# Fitting a minibinder to a MaoC-like domain

How does a small protein cover a surface that is part grease, part charge and part bare backbone? This site on a MaoC-like domain-containing protein from Chloroflexota presents all three: hydrophobic side chains to bury, arginines that need water or a polar partner, and a strand edge available for hydrogen bonding.

The target sequence: MTAPQVPSITRLIEQGRVDRYAVAGRDPNPIHRETPEAYAGPFGRPAAHGMILLAMVSEAMGAAFGLAWAETGSFKVRWRSPALPPVTVTASATLKKDQDGLATYEVAVQDEHGEMLLTGTAAARYA

The starting binder, 82 residues long: MEVEISAKNAIPAEVLLRLAEGPIDEKEVDKVWDLIKKATGGNVPLFLDDDLYSDDPETIKIPDGGDPEVYRKLFLEYVKKR

This is the structural model for those sequences.
């Protein structure tokens, strides 16, 4: 039994999705919305919530591992740059280590220009 | 800044993002948040705006508590459909 391949997930992140996530996720911070604070802030425009990017990697890992991801999965990641809607982003995971039934992947979220938005590792047990 | 986080604390964001694909149903959001609190042992959101992108070498670990049976329910009910 070998570590599974993890599918890439590509998604267009639009401001409307971010606005709805602010409601559902109970994080109405104005830097994620079309507000004076966001335009005057460090990114010059609204940024998607950082957890949205991690959620995409979680989705990719869950697709490959199923319940084992939910039960054993972990990340060690760094957010590098914000996703600035509208933006198309791709979450990917590449096998780095496969030892004793524990698989470790190098993970990333990149925008359509190849800029790294999130990088790190994810691990889960498959045996 | 580097963050260590379990799937247990990342899957809630995935569920909430799925709820945000269409119009927000506040009753469903309330129900999901009740499950998230039980599954994770609390709400420790990692939504650090400016500091999230810092190159500070510190590693922050997110606590991993809560009820694994409720966590499995959350995953199966809201994530299993792909």

The binder's first strand pairs with target F75 and V77. Its first helix runs across target M51 and L54 toward R20 and Y21, its second helix meets target A24 through R26, and a loop covers target W79.

Every structure and binding outcome here is a computed prediction, with no affinity measurement to support it. Each variant is compared with the reference, the best design so far, beginning with the starting binder.

## 1. P23V

P23V is predicted to leave binding about the same, so the reference stands. The binder's loop proline only grazes target R20, and valine finds no lasting partner. Binder L16 also loses contact with target A24, at no evident cost.

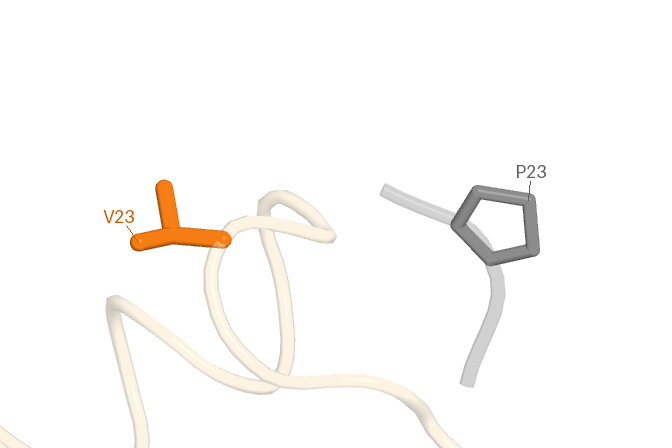
P23V with the old binder overlaid on the new pose, the old side chain gray and the new one orange; target residues, blue in close-ups, are too distant to appear. These views use one predicted model apiece and draw its polar contacts as dashes; a bond that most other predictions lack is treated as absent in the text.

## 2. R72P

Predicted binding holds steady with R72P, which is not kept. The arginine in the binder's third helix forms a salt bridge with target E71, whereas proline merely brushes target L67. That bridge appears dispensable, perhaps because water competes well for surface charges.

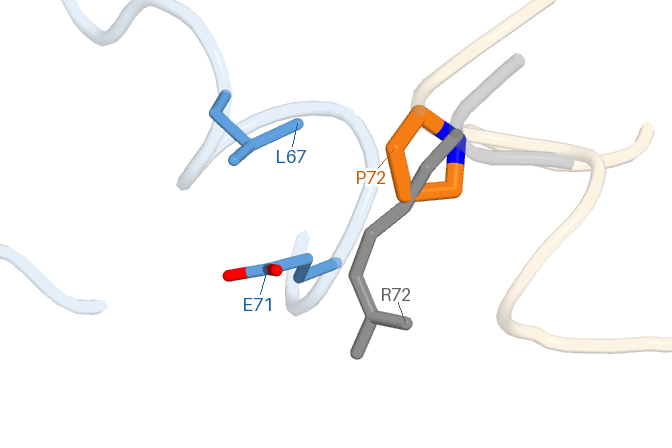
R72P beside target L67 and E71.

## 3. I11N

I11N makes little difference to predicted binding, and isoleucine stays. This first-helix position trades nonpolar contact with target A70 for a hydrogen bond to target S58. Meanwhile, binder E4 and I5 lose their respective contacts with target K76 and L54, so gains and losses may cancel.

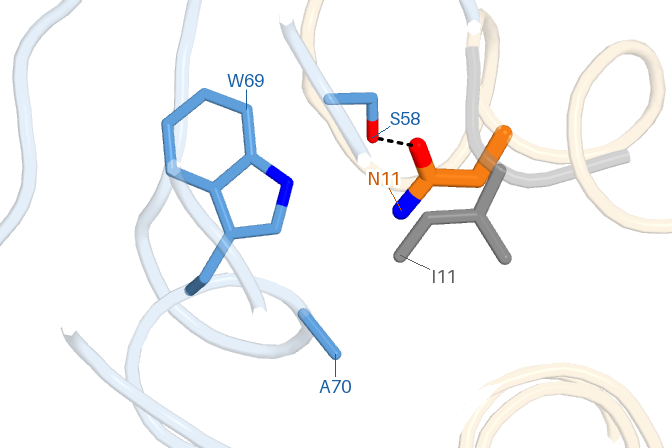
I11N with target S58, W69 and A70.

## 4. Y53L

With Y53L, binding is expected to match the reference, which remains in place. The loop tyrosine lies against target F43 and the stretch from W79 to P82. Leucine reaches all of these except P82, suggesting that an aliphatic side chain can do much of the ring's work.

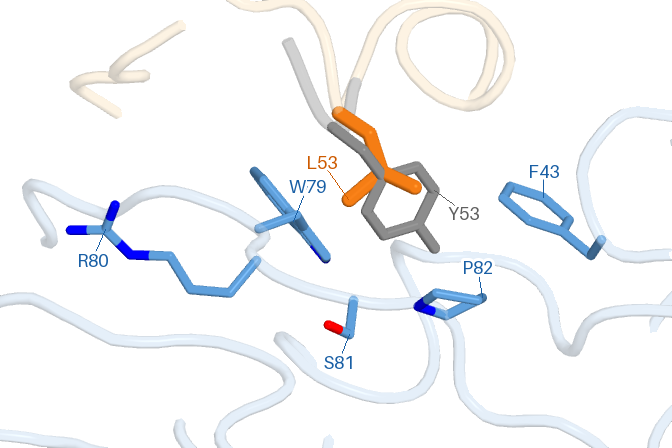
Y53L with target F43 and W79 through P82.

## 5. F47I

F47I is predicted to be neutral for binding and is set aside. Phenylalanine in this binder loop rests against target D27 and M51, while isoleucine has no consistent contact. The ring's contribution therefore seems small.

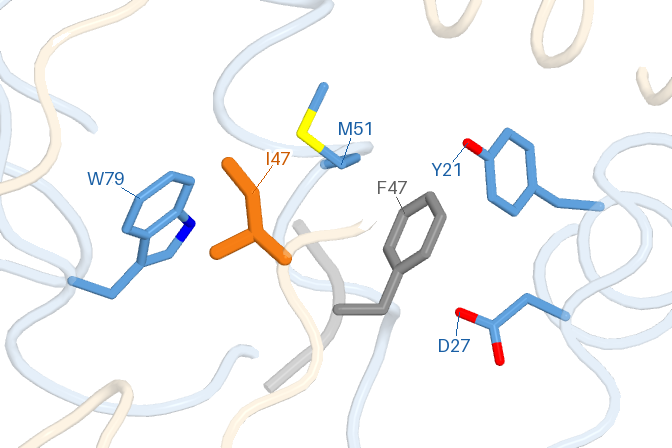
F47I with target Y21, D27, M51 and W79.

## 6. A7L

Modelled binding hardly moves with A7L, so the reference is unchanged. At the start of the first helix, alanine touches target W69 and G73 and makes a backbone hydrogen bond with G73. Leucine bonds to target F75 instead. The pairing rearranges around it: binder K8 gains a backbone bond to target S74, and binder V3 loses its bond to target V77.

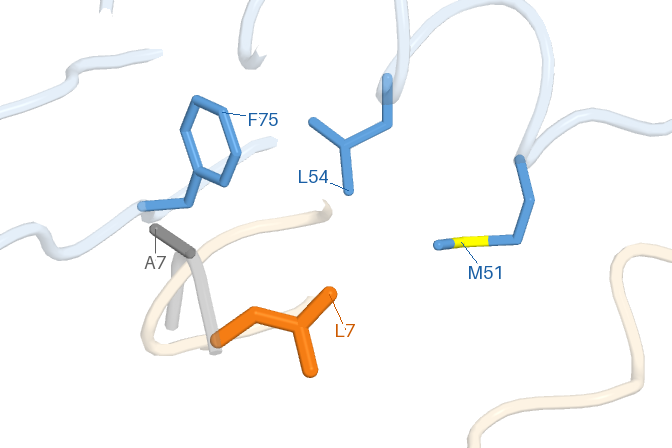
A7L near target M51, L54 and F75, with the old binder overlaid on the new pose.

## 7. D49F

D49F is predicted neither to boost nor to diminish binding, and is dropped. The loop aspartate contacts target I31 and hydrogen-bonds to target H32. Phenylalanine keeps neither interaction and settles on nothing else, so its added hydrophobic surface apparently goes unused.

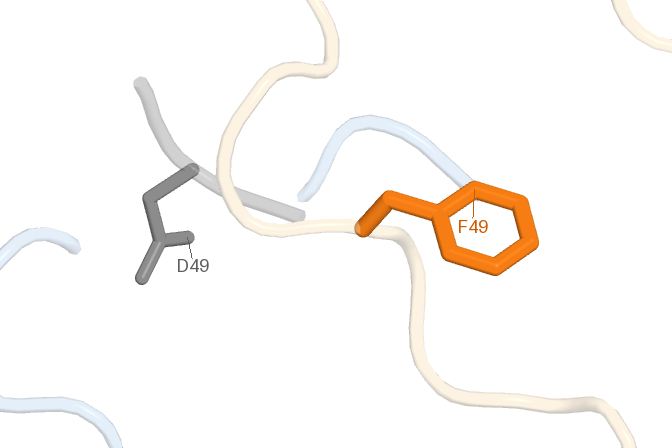
D49F with the old binder overlaid on the new pose and no target residue near enough to draw.

## 8. I5F

The prediction for I5F is essentially unchanged binding, and the reference keeps I5. Both residues hold the strand's backbone bond to target F75 and touch target L54 and F75. The ring also reaches target M51 and W79, but losses elsewhere, including the salt bridge from binder E4 to target K76, may offset that.

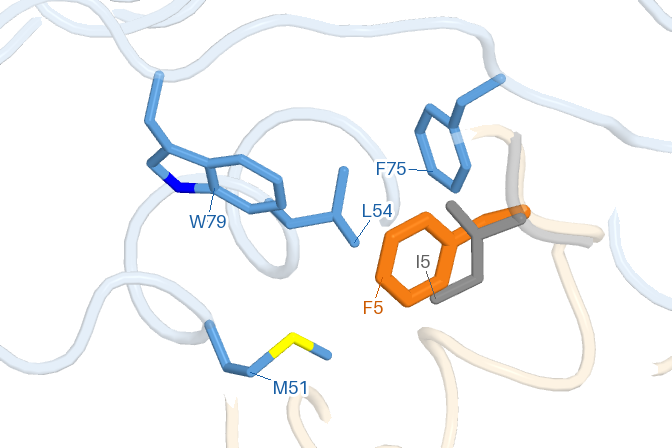
I5F among target M51, L54, F75 and W79.

## 9. L46P

L46P leaves computed binding where it was and is not adopted. Leucine only skims target M51, and proline has no steady partner. This binder loop position seems to have little to lose at the interface.

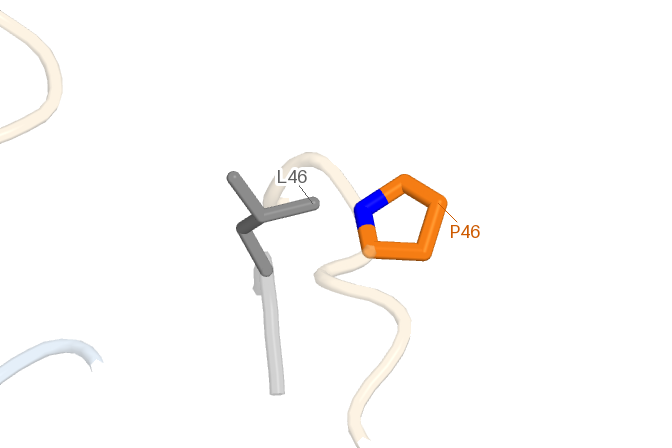
L46P with the old binder superimposed on the new pose and no target residue within drawing range.

## 10. S6Y

No real change in binding is predicted for S6Y, so serine remains. Both residues make only glancing contact with target G73 and S74. Side chains alternate faces along a strand, which may explain why binder I5 meets hydrophobic residues while even a large neighbour finds so little.

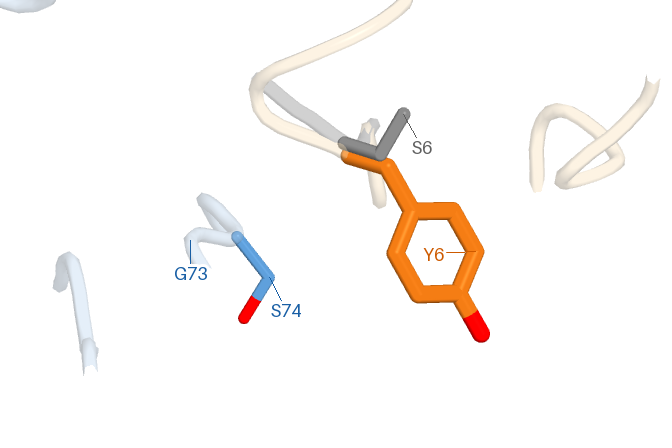
S6Y beside target G73 and S74.

## 11. A7G

A7G is predicted to boost binding, and this variant becomes the reference. Glycine preserves the backbone hydrogen bond to target G73 but gives up alanine's packing against target W69 and G73. Binder K8 now meets target A70, while the bridge from binder R72 to target E71 disappears.

These contacts do not clearly explain the gain. Since leucine here was neutral, simple crowding is an unlikely explanation. Glycine's backbone freedom may instead ease the junction between strand and helix.

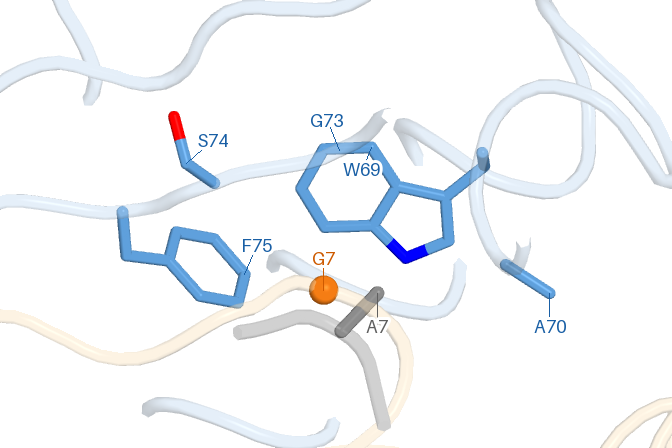
A7G with target W69, A70 and G73 through F75.

## 12. I60L

Added to the A7G reference, I60L has no appreciable effect on predicted binding and is left behind. Neither side chain at this position in the binder's second strand engages the target, which fits the outcome.

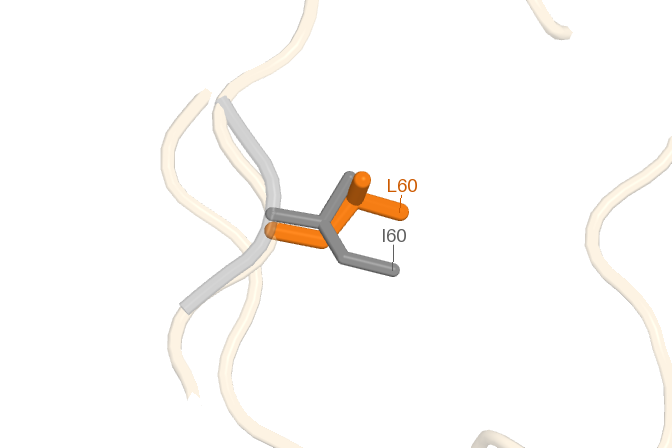
I60L, with no target residue close enough to show.

## 13. E21D

Binding is expected to stay level with E21D, and glutamate is retained. In the reference, this first-helix residue lies against target R17 and forms a salt bridge with it. The shorter aspartate bridges to both target R11 and R17, while binder L17 loses a backbone hydrogen bond to target R17. Extra charge pairing brings no apparent net benefit.

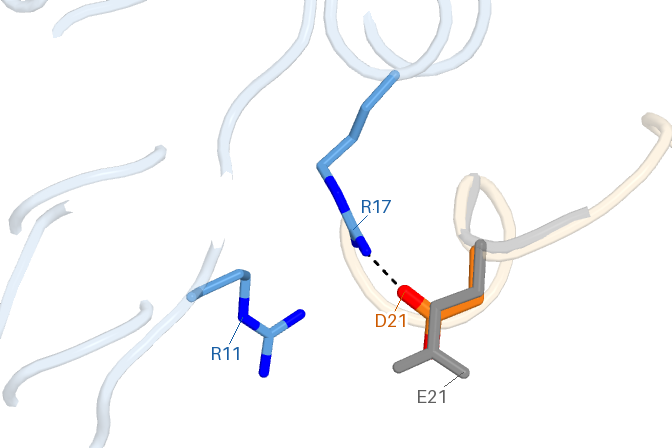
E21D with target R11 and R17.

## 14. W33Y

W33Y ties with the reference in predicted binding and does not replace it. Tyrosine preserves the second helix's contact with target G25 and R26 but lacks tryptophan's hydrogen bond to the backbone of target A24. A close approach between the positive charges of binder K37 and target R26 also disappears, possibly compensating.

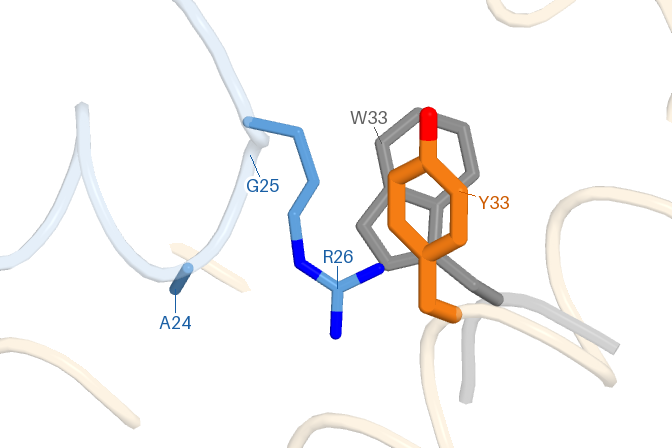
W33Y alongside target A24, G25 and R26.

## 15. D55H

For D55H, the computed effect on binding is negligible, so aspartate stays. Histidine leans on target R78, which the loop aspartate scarcely reached. However, neighbouring binder D56 loses its backbone hydrogen bond to that arginine, in what looks like an even exchange.

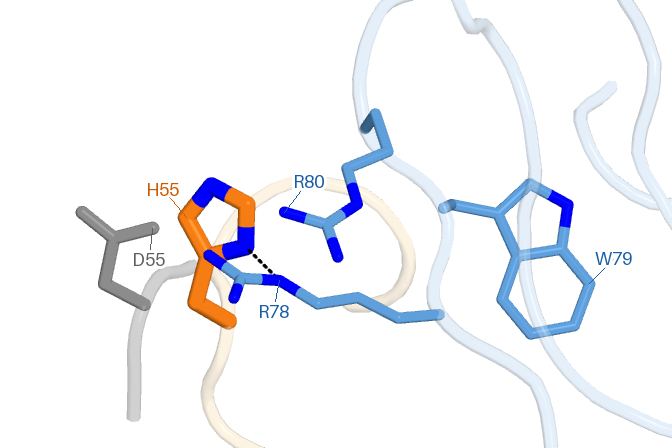
D55H near target R78, W79 and R80.

## 16. D30E

D30E is predicted to bind much like the reference and is not carried forward. Aspartate in the second helix forms a salt bridge with target R26, whereas the longer glutamate makes only marginal contact. Keeping a charge does not guarantee keeping its bridge, though this one seems to matter little.

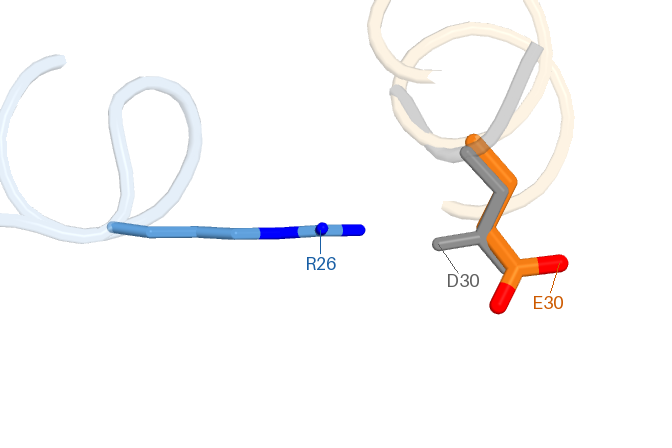
D30E next to target R26.

## 17. A20W

A20W is predicted to diminish binding sharply and is rejected. Near the end of the first helix, alanine nestles against target R20 and Y21. Tryptophan keeps the backbone hydrogen bond to target R20 but lies against target R17 and R20, leaving Y21. Binder L17 also loses its backbone bond to target R17. The likely cause is an indole too bulky for a space that suits a methyl group.

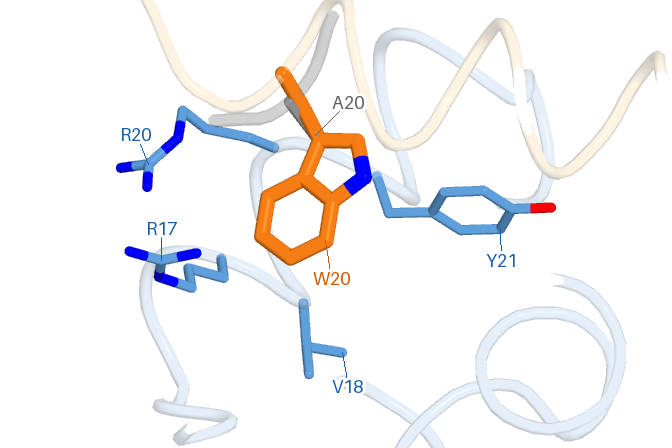
A20W with target R17, V18, R20 and Y21.

## 18. F47E

Predicted binding is largely indifferent to F47E, and phenylalanine stays. In the current reference, the ring contacts target G25, R26 and D27. Glutamate gives up that packing and puts a negative charge near target D27. Together with F47I, this suggests a permissive loop position.

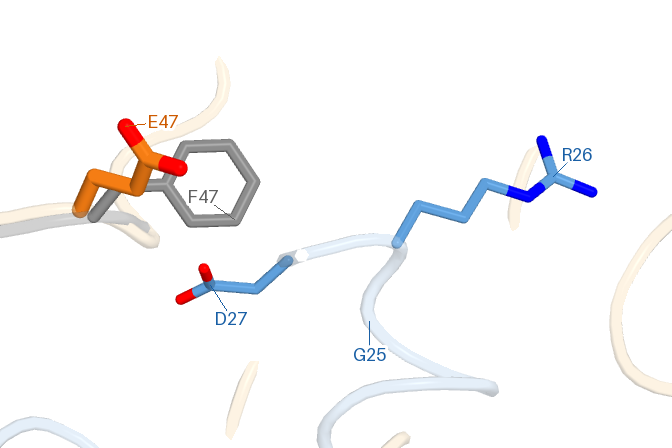
F47E with target G25, R26 and D27.

## 19. A10L

A boost in binding is predicted for A10L, which joins A7G in the reference. Alanine in the first helix touches target L54 and F75, and leucine extends that reach to target M51 and S58. Its branched side chain probably fills this largely hydrophobic patch more fully. Nearby contacts adjust: binder E14 shifts its packing from target E59 to A55, binder I5 leaves target L54, and binder I11 leaves target A70.

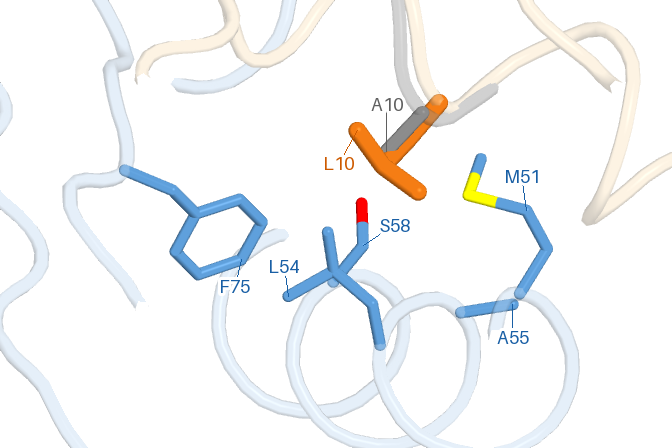
A10L among target M51, L54, A55, S58 and F75.

## What this target wants from a binder

The best design overall carries A7G and A10L. It is predicted to bind better than the start, and its interface is modelled with confidence.

Its sequence: MEVEISGKNLIPAEVLLRLAEGPIDEKEVDKVWDLIKKATGGNVPLFLDDDLYSDDPETIKIPDGGDPEVYRKLFLEYVKKR

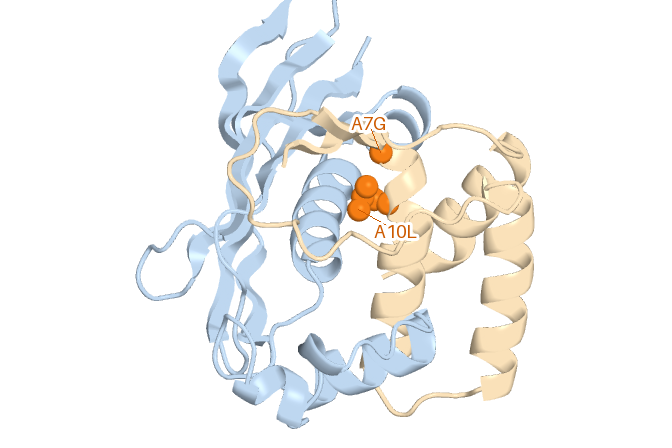
The final complex, with the target pale blue, the binder pale orange and the substituted positions, A7G and A10L, as orange spheres.

The predictions favor backbone pairing along the target's strand edge, with binder V3, I5 and G7 bonding to target V77, F75 and G73, respectively. Glycine does best of the residues tried at position 7. Beside it, they favor leucine at position 10, covering target M51, L54 and F75. Further along the helix, binder L16, L17 and a small A20 gather around target Y21.

Large side chains cover the flanks, with some latitude: tryptophan or tyrosine at binder position 33 against target G25 and R26, and tyrosine or leucine at position 53 against target F43 and W79.

The clearest thing to avoid is tryptophan-sized bulk at binder position 20. Adjusting surface salt bridges, or adding rings where they find little target surface, brings no predicted gain. The models favor extra hydrophobic volume at position 10, where there appears to be room, and a small side chain where the helix already sits close.